The target was glutaredoxin, with this sequence: MSDFDQVPGEEPQVDERPRVTVYVKPSGKGLPVCQGCKATLRKLDEAGIPHNKIIVHDDHLELIDELKREATALGVACEMPFVHVYYPATTDETTWFGYQPDKINKLKEDHS

The starting antibody Fv, numbered sequentially along each chain, was: VH: EVQLLESGGGLEQPGGSLRLSCVVSGFTFSKHDMNWVRQAPGKGLEWVAIIIAIDNDSYHADSVKGRFTISRDDSKNTLFLQMNNLRAEDTAVYYCTTEGEEFYFSALDFWGQGTLVTVSS VL: DIVMTQSPLSLPVSPGEPASISCRSTQSLLDFGKNLLDWYLQKPGQSPQLLIYLASNRASGVPDRFSGSGSGTYFTLKISRVEAEDFGVYYCVQGYQSPPTFGQGTKLEIK

The predicted pose of the binder on its target:
Amino acid sequence: MSDFDQVPGEEPQVDERPRVTVYVKPSGKGLPVCQGCKATLRKLDEAGIPHNKIIVHDDHLELIDELKREATALGVACEMPFVHVYYPATTDETTWFGYQPDKINKLKEDHS
Amino acid sequence: EVQLLESGGGLEQPGGSLRLSCVVSGFTFSKHDMNWVRQAPGKGLEWVAIIIAIDNDSYHADSVKGRFTISRDDSKNTLFLQMNNLRAEDTAVYYCTTEGEEFYFSALDFWGQGTLVTVSS
Amino acid sequence: DIVMTQSPLSLPVSPGEPASISCRSTQSLLDFGKNLLDWYLQKPGQSPQLLIYLASNRASGVPDRFSGSGSGTYFTLKISRVEAEDFGVYYCVQGYQSPPTFGQGTKLEIK
Repeated sequence: MSDFDQVPGEEPQVDERPRVTVYVKPSGKGLPVCQGCKATLRKLDEAGIPHNKIIVHDDHLELIDELKREATALGVACEMPFVHVYYPATTDETTWFGYQPDKINKLKEDHS
Repeated sequence: EVQLLESGGGLEQPGGSLRLSCVVSGFTFSKHDMNWVRQAPGKGLEWVAIIIAIDNDSYHADSVKGRFTISRDDSKNTLFLQMNNLRAEDTAVYYCTTEGEEFYFSALDFWGQGTLVTVSS
Repeated sequence: DIVMTQSPLSLPVSPGEPASISCRSTQSLLDFGKNLLDWYLQKPGQSPQLLIYLASNRASGVPDRFSGSGSGTYFTLKISRVEAEDFGVYYCVQGYQSPPTFGQGTKLEIK
């Protein structure tokens, strides 16, 4: 069996496809349009890549701080959108800021 | 090919109502911000309302706020403008319009042919 | 809202002559090095048609006699030699901020 320490069949089937989450700026009258947010969401849809969308409101202070720390870790400006990809099969993660069509094209290969 | 086809315009009296429709094809409708823009006879273009795809929020020009309501039905690829309590100054050709597909493209690349709304006693 | 101001509002011109139209915005339209300013032509009896996008790029099918320039808050559309099909009303439109806002229009007209 898989091992002594576990009952067979208790581990659920896991979708092996990457899990994509897109963090976007809110819309608003008098606010700059987030062109990168629009382009990223459209590119993911065109590629047939399932994704979750999280709108980062100004009062989500802990989330905003986390995004700023991530931008610092990557050595880039905190320019939306932020994209997080989780690979369940390997537990790897990849992230980026802004519209990056090459990274989305690579994700398309991973979802096929 | 992108197509936007407006309908529902006509003659109405002040205080009346009309509902405009815009059927869209040729792109993923639910992922595009959609606008109504109007043009009174012999005048320039005036933005009326927007519905924003990212959060489905809508905004209206002050001149129509409280009287007009923009909405969308993504299952039918259709944009709407409900126009209540019409006034003579609402007389115009009404266009539905949206941005292009290219990154950093302008907000208003595609335009319908327009539908005429006339409000007169 | 961002106010867009065009000049002139009427521009009489003979075919074969150059034309120049300006557009000013009440704030910068730069977004990460790109100017979110477009030019449209509305010919008589037609819907507006995209002519120039991102201040200086010609839309598909637009002749090279049209050129756009400018940055930030001041933009110019030039026609090197006006042709019969160029007459109509020209609009500048900002896409930097929601909602989009329009210049008043410049009517390019014969003579």

All structures and outcomes here were computed by a model, and none has been tested in the laboratory.

## Candidate 1: H:Asp55

Replacing H:Asp55→Ser made the antibody much less likely to bind, by the model. (H: and L: mark the antibody's heavy and light chains; residues without a prefix belong to the target.) In CDR-H2 of the starting design, the aspartate hydrogen-bonded to Ser27, in a target loop. With serine, the model could not place the antibody reliably. Serine can also form hydrogen bonds, but it is shorter and may have fallen out of reach. The starting design remained the parent, the best design so far.

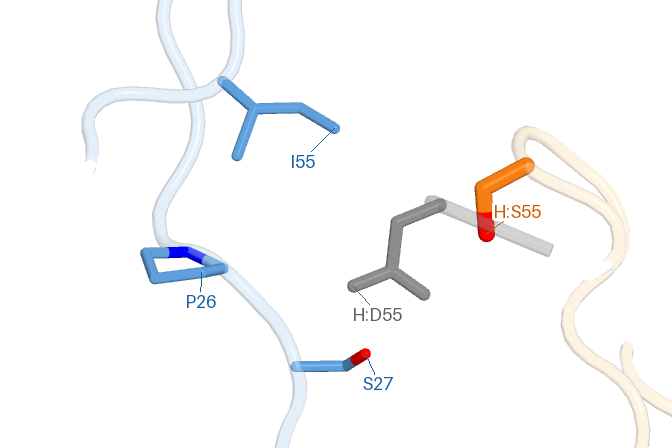
H:Asp55→Ser is overlaid on the parent's pose near Pro26, Ser27 and Ile55, with the old side chain gray, the new one orange and target residues blue. Dashes in these pictures mark polar contacts in a single prediction; some don't hold up in repeat predictions, and the text doesn't count them.

## Candidate 2: H:Ile52 and H:Phe103

Together, H:Ile52→Leu and H:Phe103→Tyr left predicted affinity about unchanged. In CDR-H2, the isoleucine had only grazed Ser27, whereas leucine lay against Ala39 and Arg42 on a target helix. In CDR-H3, the phenylalanine had rested on Gln35, Ala39 and Tyr99, whereas tyrosine met Gly28. Such different partners for similar side chains reflected a shift of the whole antibody, apparently to an arrangement of similar merit. Neither replacement was kept.

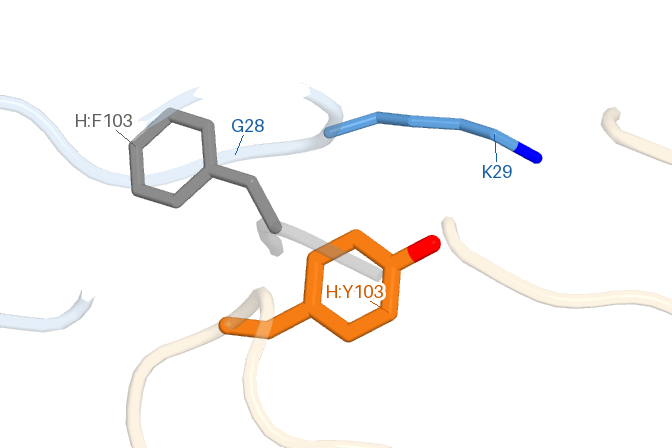
H:Phe103→Tyr is shown near Gly28 and Lys29, with the parent overlaid on the new pose.

## Candidate 3: L:Ser98

L:Ser98→Asn, in CDR-L3, gave a better predicted binder. Both residues made backbone-to-backbone hydrogen bonds with Gly30 and Leu31, so the direct contacts did not explain the gain. The pose shifted, and asparagine may have favored a loop shape that seated the antibody better. This candidate became the parent.

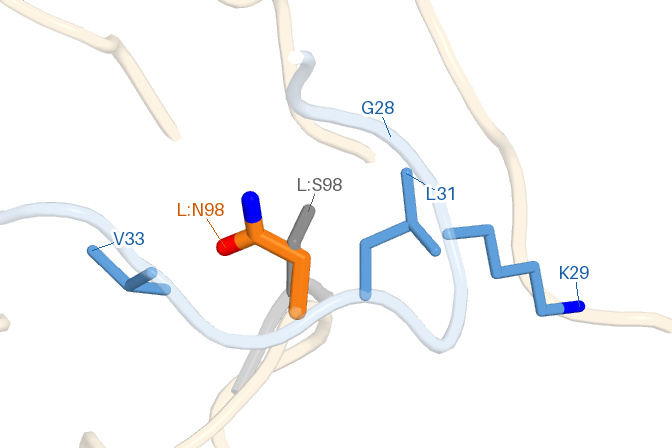
L:Ser98→Asn is shown beside Gly28, Lys29, Leu31 and Val33.

## Candidate 4: L:Asp31

The replacement L:Asp31→Asn was expected to reduce affinity. This CDR-L1 position made only glancing contact with Val33, before and after. Elsewhere, H:Phe103 gained contact with Gln35 and Gly36, but H:Ile54 left Leu41 and L:Asn98 lost its backbone bond to Leu31. Since the replacement removed a charge while preserving size, the carboxylate may have mattered indirectly, perhaps by organizing the light-chain loops. The aspartate stayed.

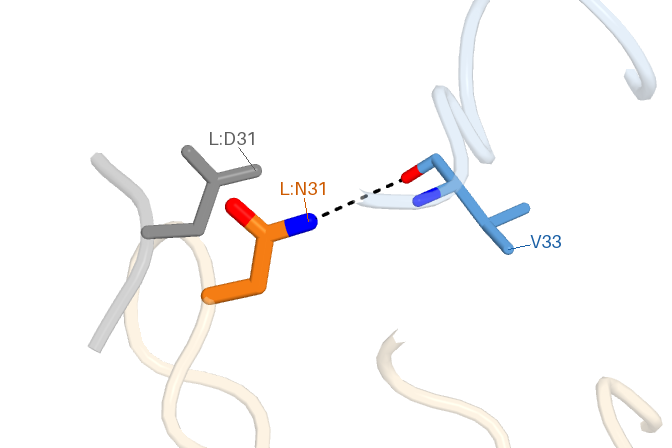
L:Asp31→Asn is shown next to Val33.

## Candidate 5: H:Asp33 and H:Tyr59

Combining H:Asp33→Glu with H:Tyr59→Arg produced a poorer predicted binder. In CDR-H1, glutamate preserved the salt bridge to Lys38 and added close contact with that residue. In CDR-H2, tyrosine had covered Gly28 and Lys29, but arginine reached only Lys29. CDR-L3 also loosened, losing the L:Asn98 bond to Leu31 and the contact between L:Pro99 and Lys29.

A positive side chain beside a lysine was a plausible liability, although the longer acid could also have displaced its neighbors. The effects could not be separated, and the pair was dropped.

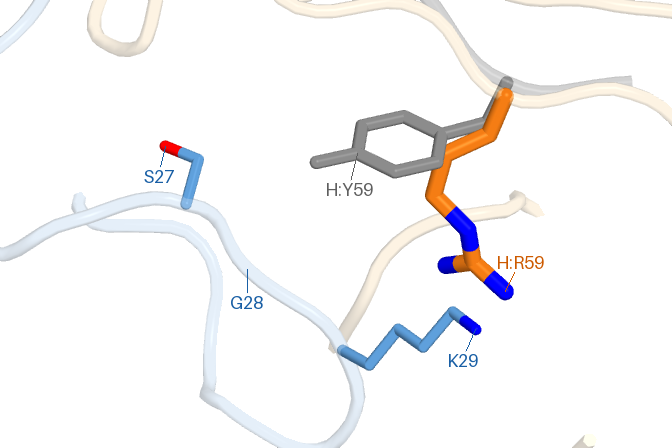
H:Tyr59→Arg is shown beside Ser27, Gly28 and Lys29.

## Candidate 6: L:Asn98

With L:Asn98→Pro, the antibody was about as likely to bind as its parent, by the model. Proline has no backbone NH to donate, and the hydrogen bond with Leu31 disappeared while that with Gly30 survived. The ring settled against Gly28 and Val33, which may have offset the loss. Asparagine was retained.

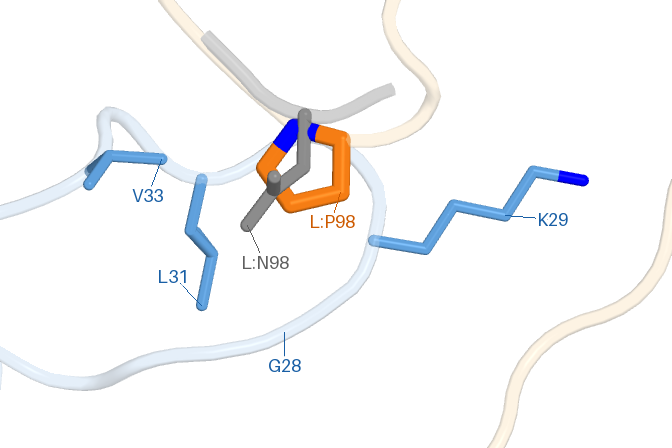
L:Asn98→Pro is shown with Gly28, Lys29, Leu31 and Val33.

## Candidate 7: L:Pro99

L:Pro99→Glu, in CDR-L3, made binding less likely in the model. Like proline, glutamate lay against Lys29, and it added a hydrogen bond to the Gly30 backbone, though no salt bridge appeared. H:Ile54 also gained contact with Lys53. However, L:Asn98 lost its backbone pairing with Gly30 and bonded to the Gly28 backbone instead. Proline restricts the chain's conformation, and it probably helped hold its neighbor in register with the target loop. The parent was unchanged.

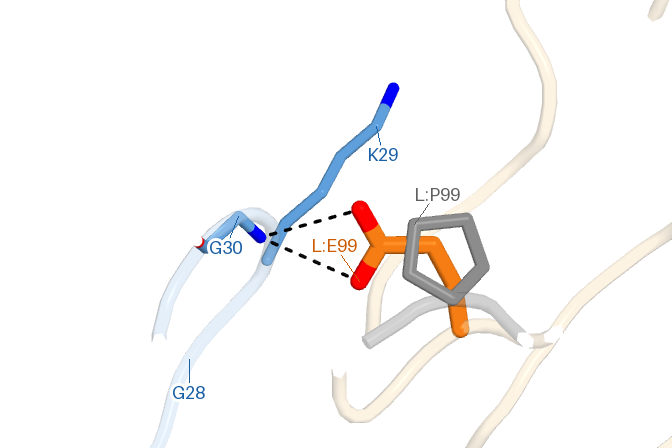
L:Pro99→Glu is shown near Gly28, Lys29 and Gly30.

## Candidate 8: L:Asp31 and L:Tyr96

The pair L:Asp31→Ser and L:Tyr96→His was expected to reduce affinity sharply. In the parent, the aspartate just brushed Val33, while the CDR-L3 tyrosine leaned on Pro32 and paired its backbone with that of Val33. No dependable complex emerged for the candidate.

Aromatic rings stack well on proline, and the smaller, more polar histidine may have done so less effectively. Yet removing the charge at L:31 had already been unfavorable in candidate 4, so the loss could not be assigned to histidine alone. Both replacements were discarded.

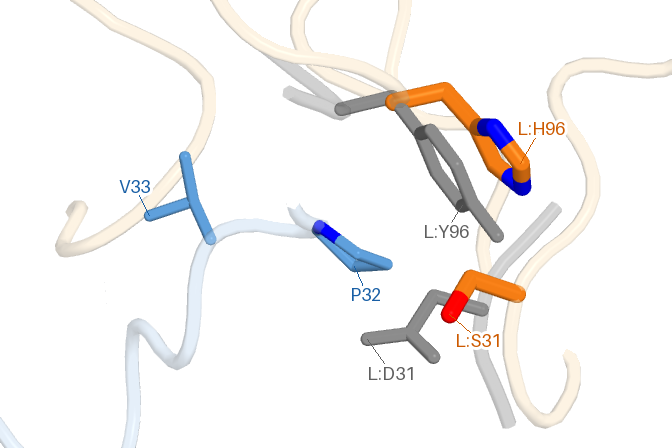
L:Tyr96→His and L:Asp31→Ser are overlaid on the parent's pose near Pro32 and Val33.

## Candidate 9: H:Tyr59

H:Tyr59→Ile yielded a comparable predicted binder. Isoleucine covered Gly28 and Lys29 as tyrosine had, suggesting that nonpolar bulk sufficed here without a ring or hydroxyl. Glycine leaves its backbone exposed and lysine has a long hydrocarbon stem, so both can accept such a neighbor. With no clear gain, tyrosine stayed.

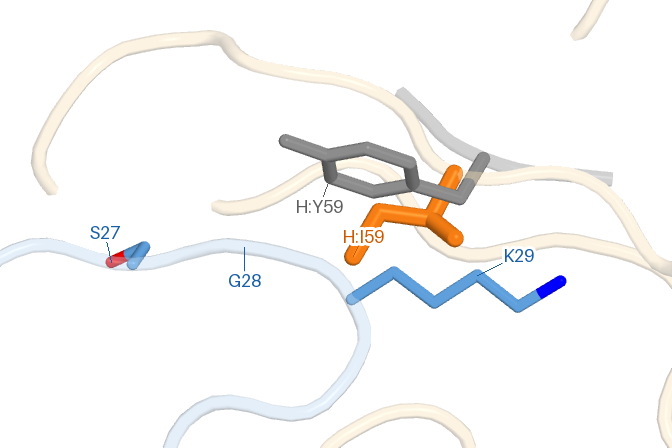
H:Tyr59→Ile is shown beside Ser27, Gly28 and Lys29.

## Candidate 10: H:Lys31

In CDR-H1, H:Lys31→Arg was expected to enhance affinity. Lysine had lain against Arg42 and Asp45 and formed a salt bridge with the latter. Arginine preserved these interactions, touched Leu41, and hydrogen-bonded to His51 and, through a backbone bond, to Arg42. H:Ile54 lost Leu41, but CDR-H3 drew closer to the helix, with H:Phe103 meeting Gln35 and H:Phe105 meeting Lys38 and Ala39.

The broad guanidinium group can engage several partners at once, which probably outweighed its proximity to the positive Lys53. This candidate became the parent, carrying H:Arg31 and L:Asn98.

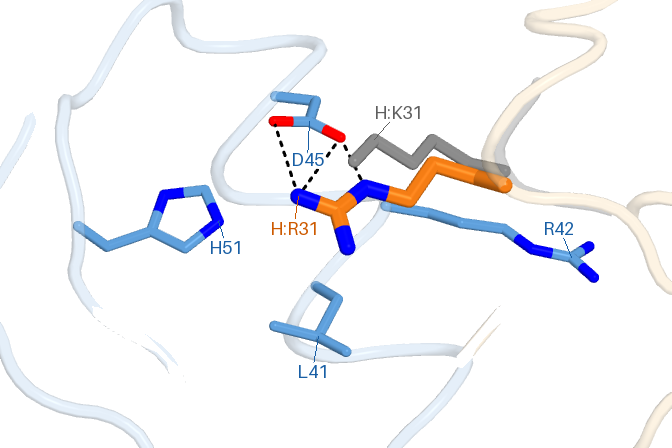
H:Lys31→Arg is shown with Leu41, Arg42, Asp45 and His51.

## Candidate 11: L:Asn98

L:Asn98→Phe gave a far poorer predicted binder. Asparagine had paired its backbone with Gly30 and Leu31, but with phenylalanine the model found no trustworthy binding arrangement. Serine, asparagine and proline had all been accommodated here, and all are compact. Backbone pairing brings the chains close together, so a large ring probably lacked room. The replacement was rejected.

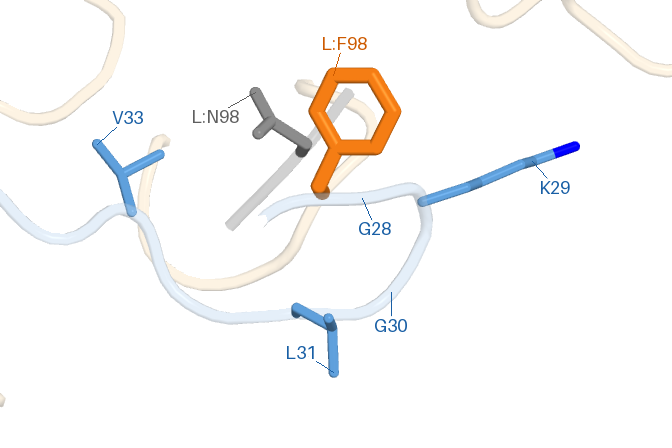
L:Asn98→Phe is overlaid on the parent's pose beside the target loop from Gly28 to Leu31, and Val33.

## Candidate 12: H:Asp55

Predicted affinity was essentially unaffected by H:Asp55→Asn. Both side chains hydrogen-bonded to the Ser27 backbone, while contact with Leu41 passed from H:Arg31 to H:Ile54. Taken with the serine of candidate 1, tested in an earlier parent, this suggested that the reach and shape of the polar group mattered more than its charge. Aspartate remained in place.

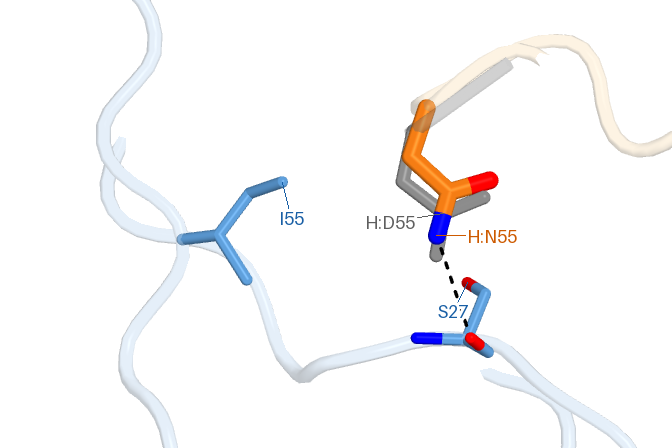
H:Asp55→Asn is shown near Ser27 and Ile55.

## Candidate 13: H:Tyr104 and H:Ala107

The CDR-H3 replacements H:Tyr104→Pro and H:Ala107→Glu together made the antibody more likely to bind, by the model. Tyrosine had rested on Gln35, which proline scarcely reached. Alanine had made no consistent contact, whereas glutamate hydrogen-bonded to Gln35 and formed a salt bridge with Lys38. Elsewhere, H:Ile54 gained Leu41 and Lys53, and L:Phe32 gained Ala77. Contacts lapsed between H:Arg31 and Leu41, H:Ile52 and Gly28, and H:Phe105 and Ala39.

An added acid suited this basic face of the helix, and proline may have stiffened the loop, but neither was tested alone. Both were carried into the new parent.

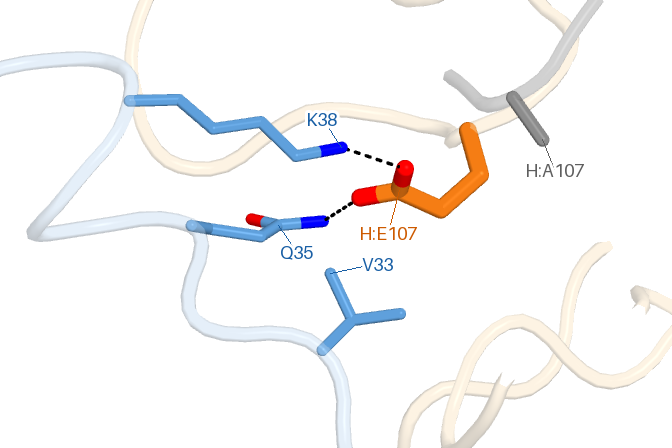
H:Ala107→Glu is shown with Val33, Gln35 and Lys38.

## Candidate 14: H:Glu99

After H:Glu99→Leu, in CDR-H3, expected affinity fell steeply. Glutamate had lain against Lys38 and Arg42 and formed salt bridges with both, while leucine made no lasting contact with the target. Backbone hydrogen bonds from H:Gly100 to Arg42 and from H:Phe105 to Gln35 also vanished. H:Glu101 picked up a salt bridge to Lys38, and H:Asp55 a bond to Ser27, but these did not compensate. The glutamate probably both balanced the helix's positive charges and anchored the rest of CDR-H3, so it was retained.

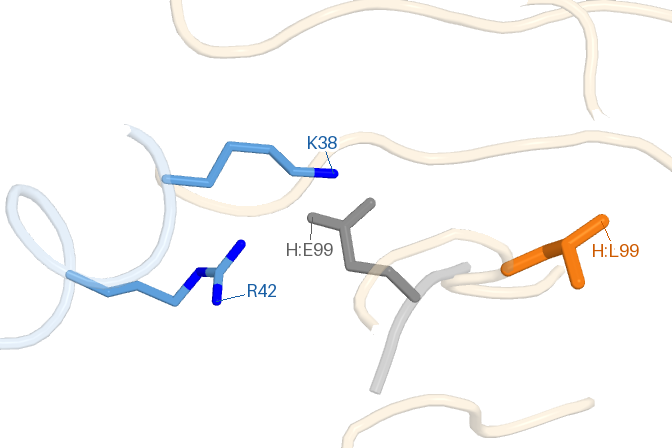
H:Glu99→Leu is shown beside Lys38 and Arg42.

## What the predictions favored

The best design was candidate 13, which carried L:Ser98→Asn, H:Lys31→Arg, H:Tyr104→Pro and H:Ala107→Glu. It was a much better predicted binder than the starting antibody, and the model was confident of its interface.

Its sequence was: VH: EVQLLESGGGLEQPGGSLRLSCVVSGFTFSRHDMNWVRQAPGKGLEWVAIIIAIDNDSYHADSVKGRFTISRDDSKNTLFLQMNNLRAEDTAVYYCTTEGEEFPFSELDFWGQGTLVTVSS VL: DIVMTQSPLSLPVSPGEPASISCRSTQSLLDFGKNLLDWYLQKPGQSPQLLIYLASNRASGVPDRFSGSGSGTYFTLKISRVEAEDFGVYYCVQGYQNPPTFGQGTKLEIK

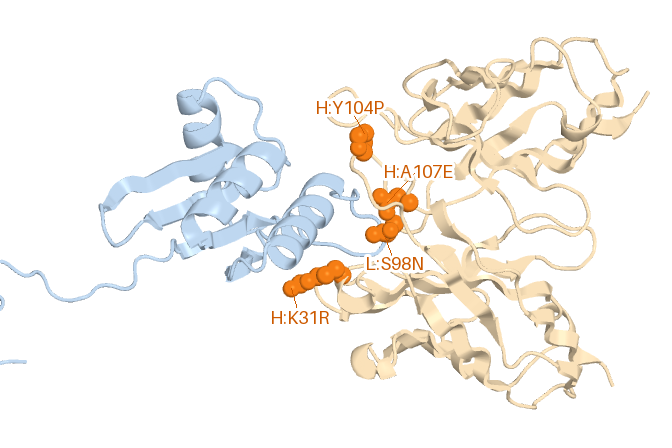
The whole complex is shown with the target pale blue, the antibody pale orange and the side chains that differ from the start as orange spheres.

Along the target helix, the predictions favored complementary charges. Lys38 and Arg42 called for acids, above all H:Glu99, with H:Asp33 and H:Glu107 also engaging Lys38. Asp45 called for a base at H:31, where arginine did better than lysine. H:Phe103 and H:Phe105 supplied aromatic cover around Gln35, and H:Ile54 gave nonpolar contact with Leu41 and Lys53.

Along the loop from Ser27 to Val33, they favored close fit and backbone pairing: a compact residue at L:98, proline at L:99, tyrosine or isoleucine at H:59, and aspartate or asparagine at H:55. The best design also kept L:Tyr96 against Pro32, paired H:Asp62 with Lys29, and placed L:Phe32 and L:Lys34 by Glu79, although these were not tested individually.

The changes to avoid, by the model, were a hydrophobic residue in place of H:Glu99, a large ring at L:98, serine at H:55, glutamate at L:99, and loss of the acid at L:31, even though that residue hardly touched the target.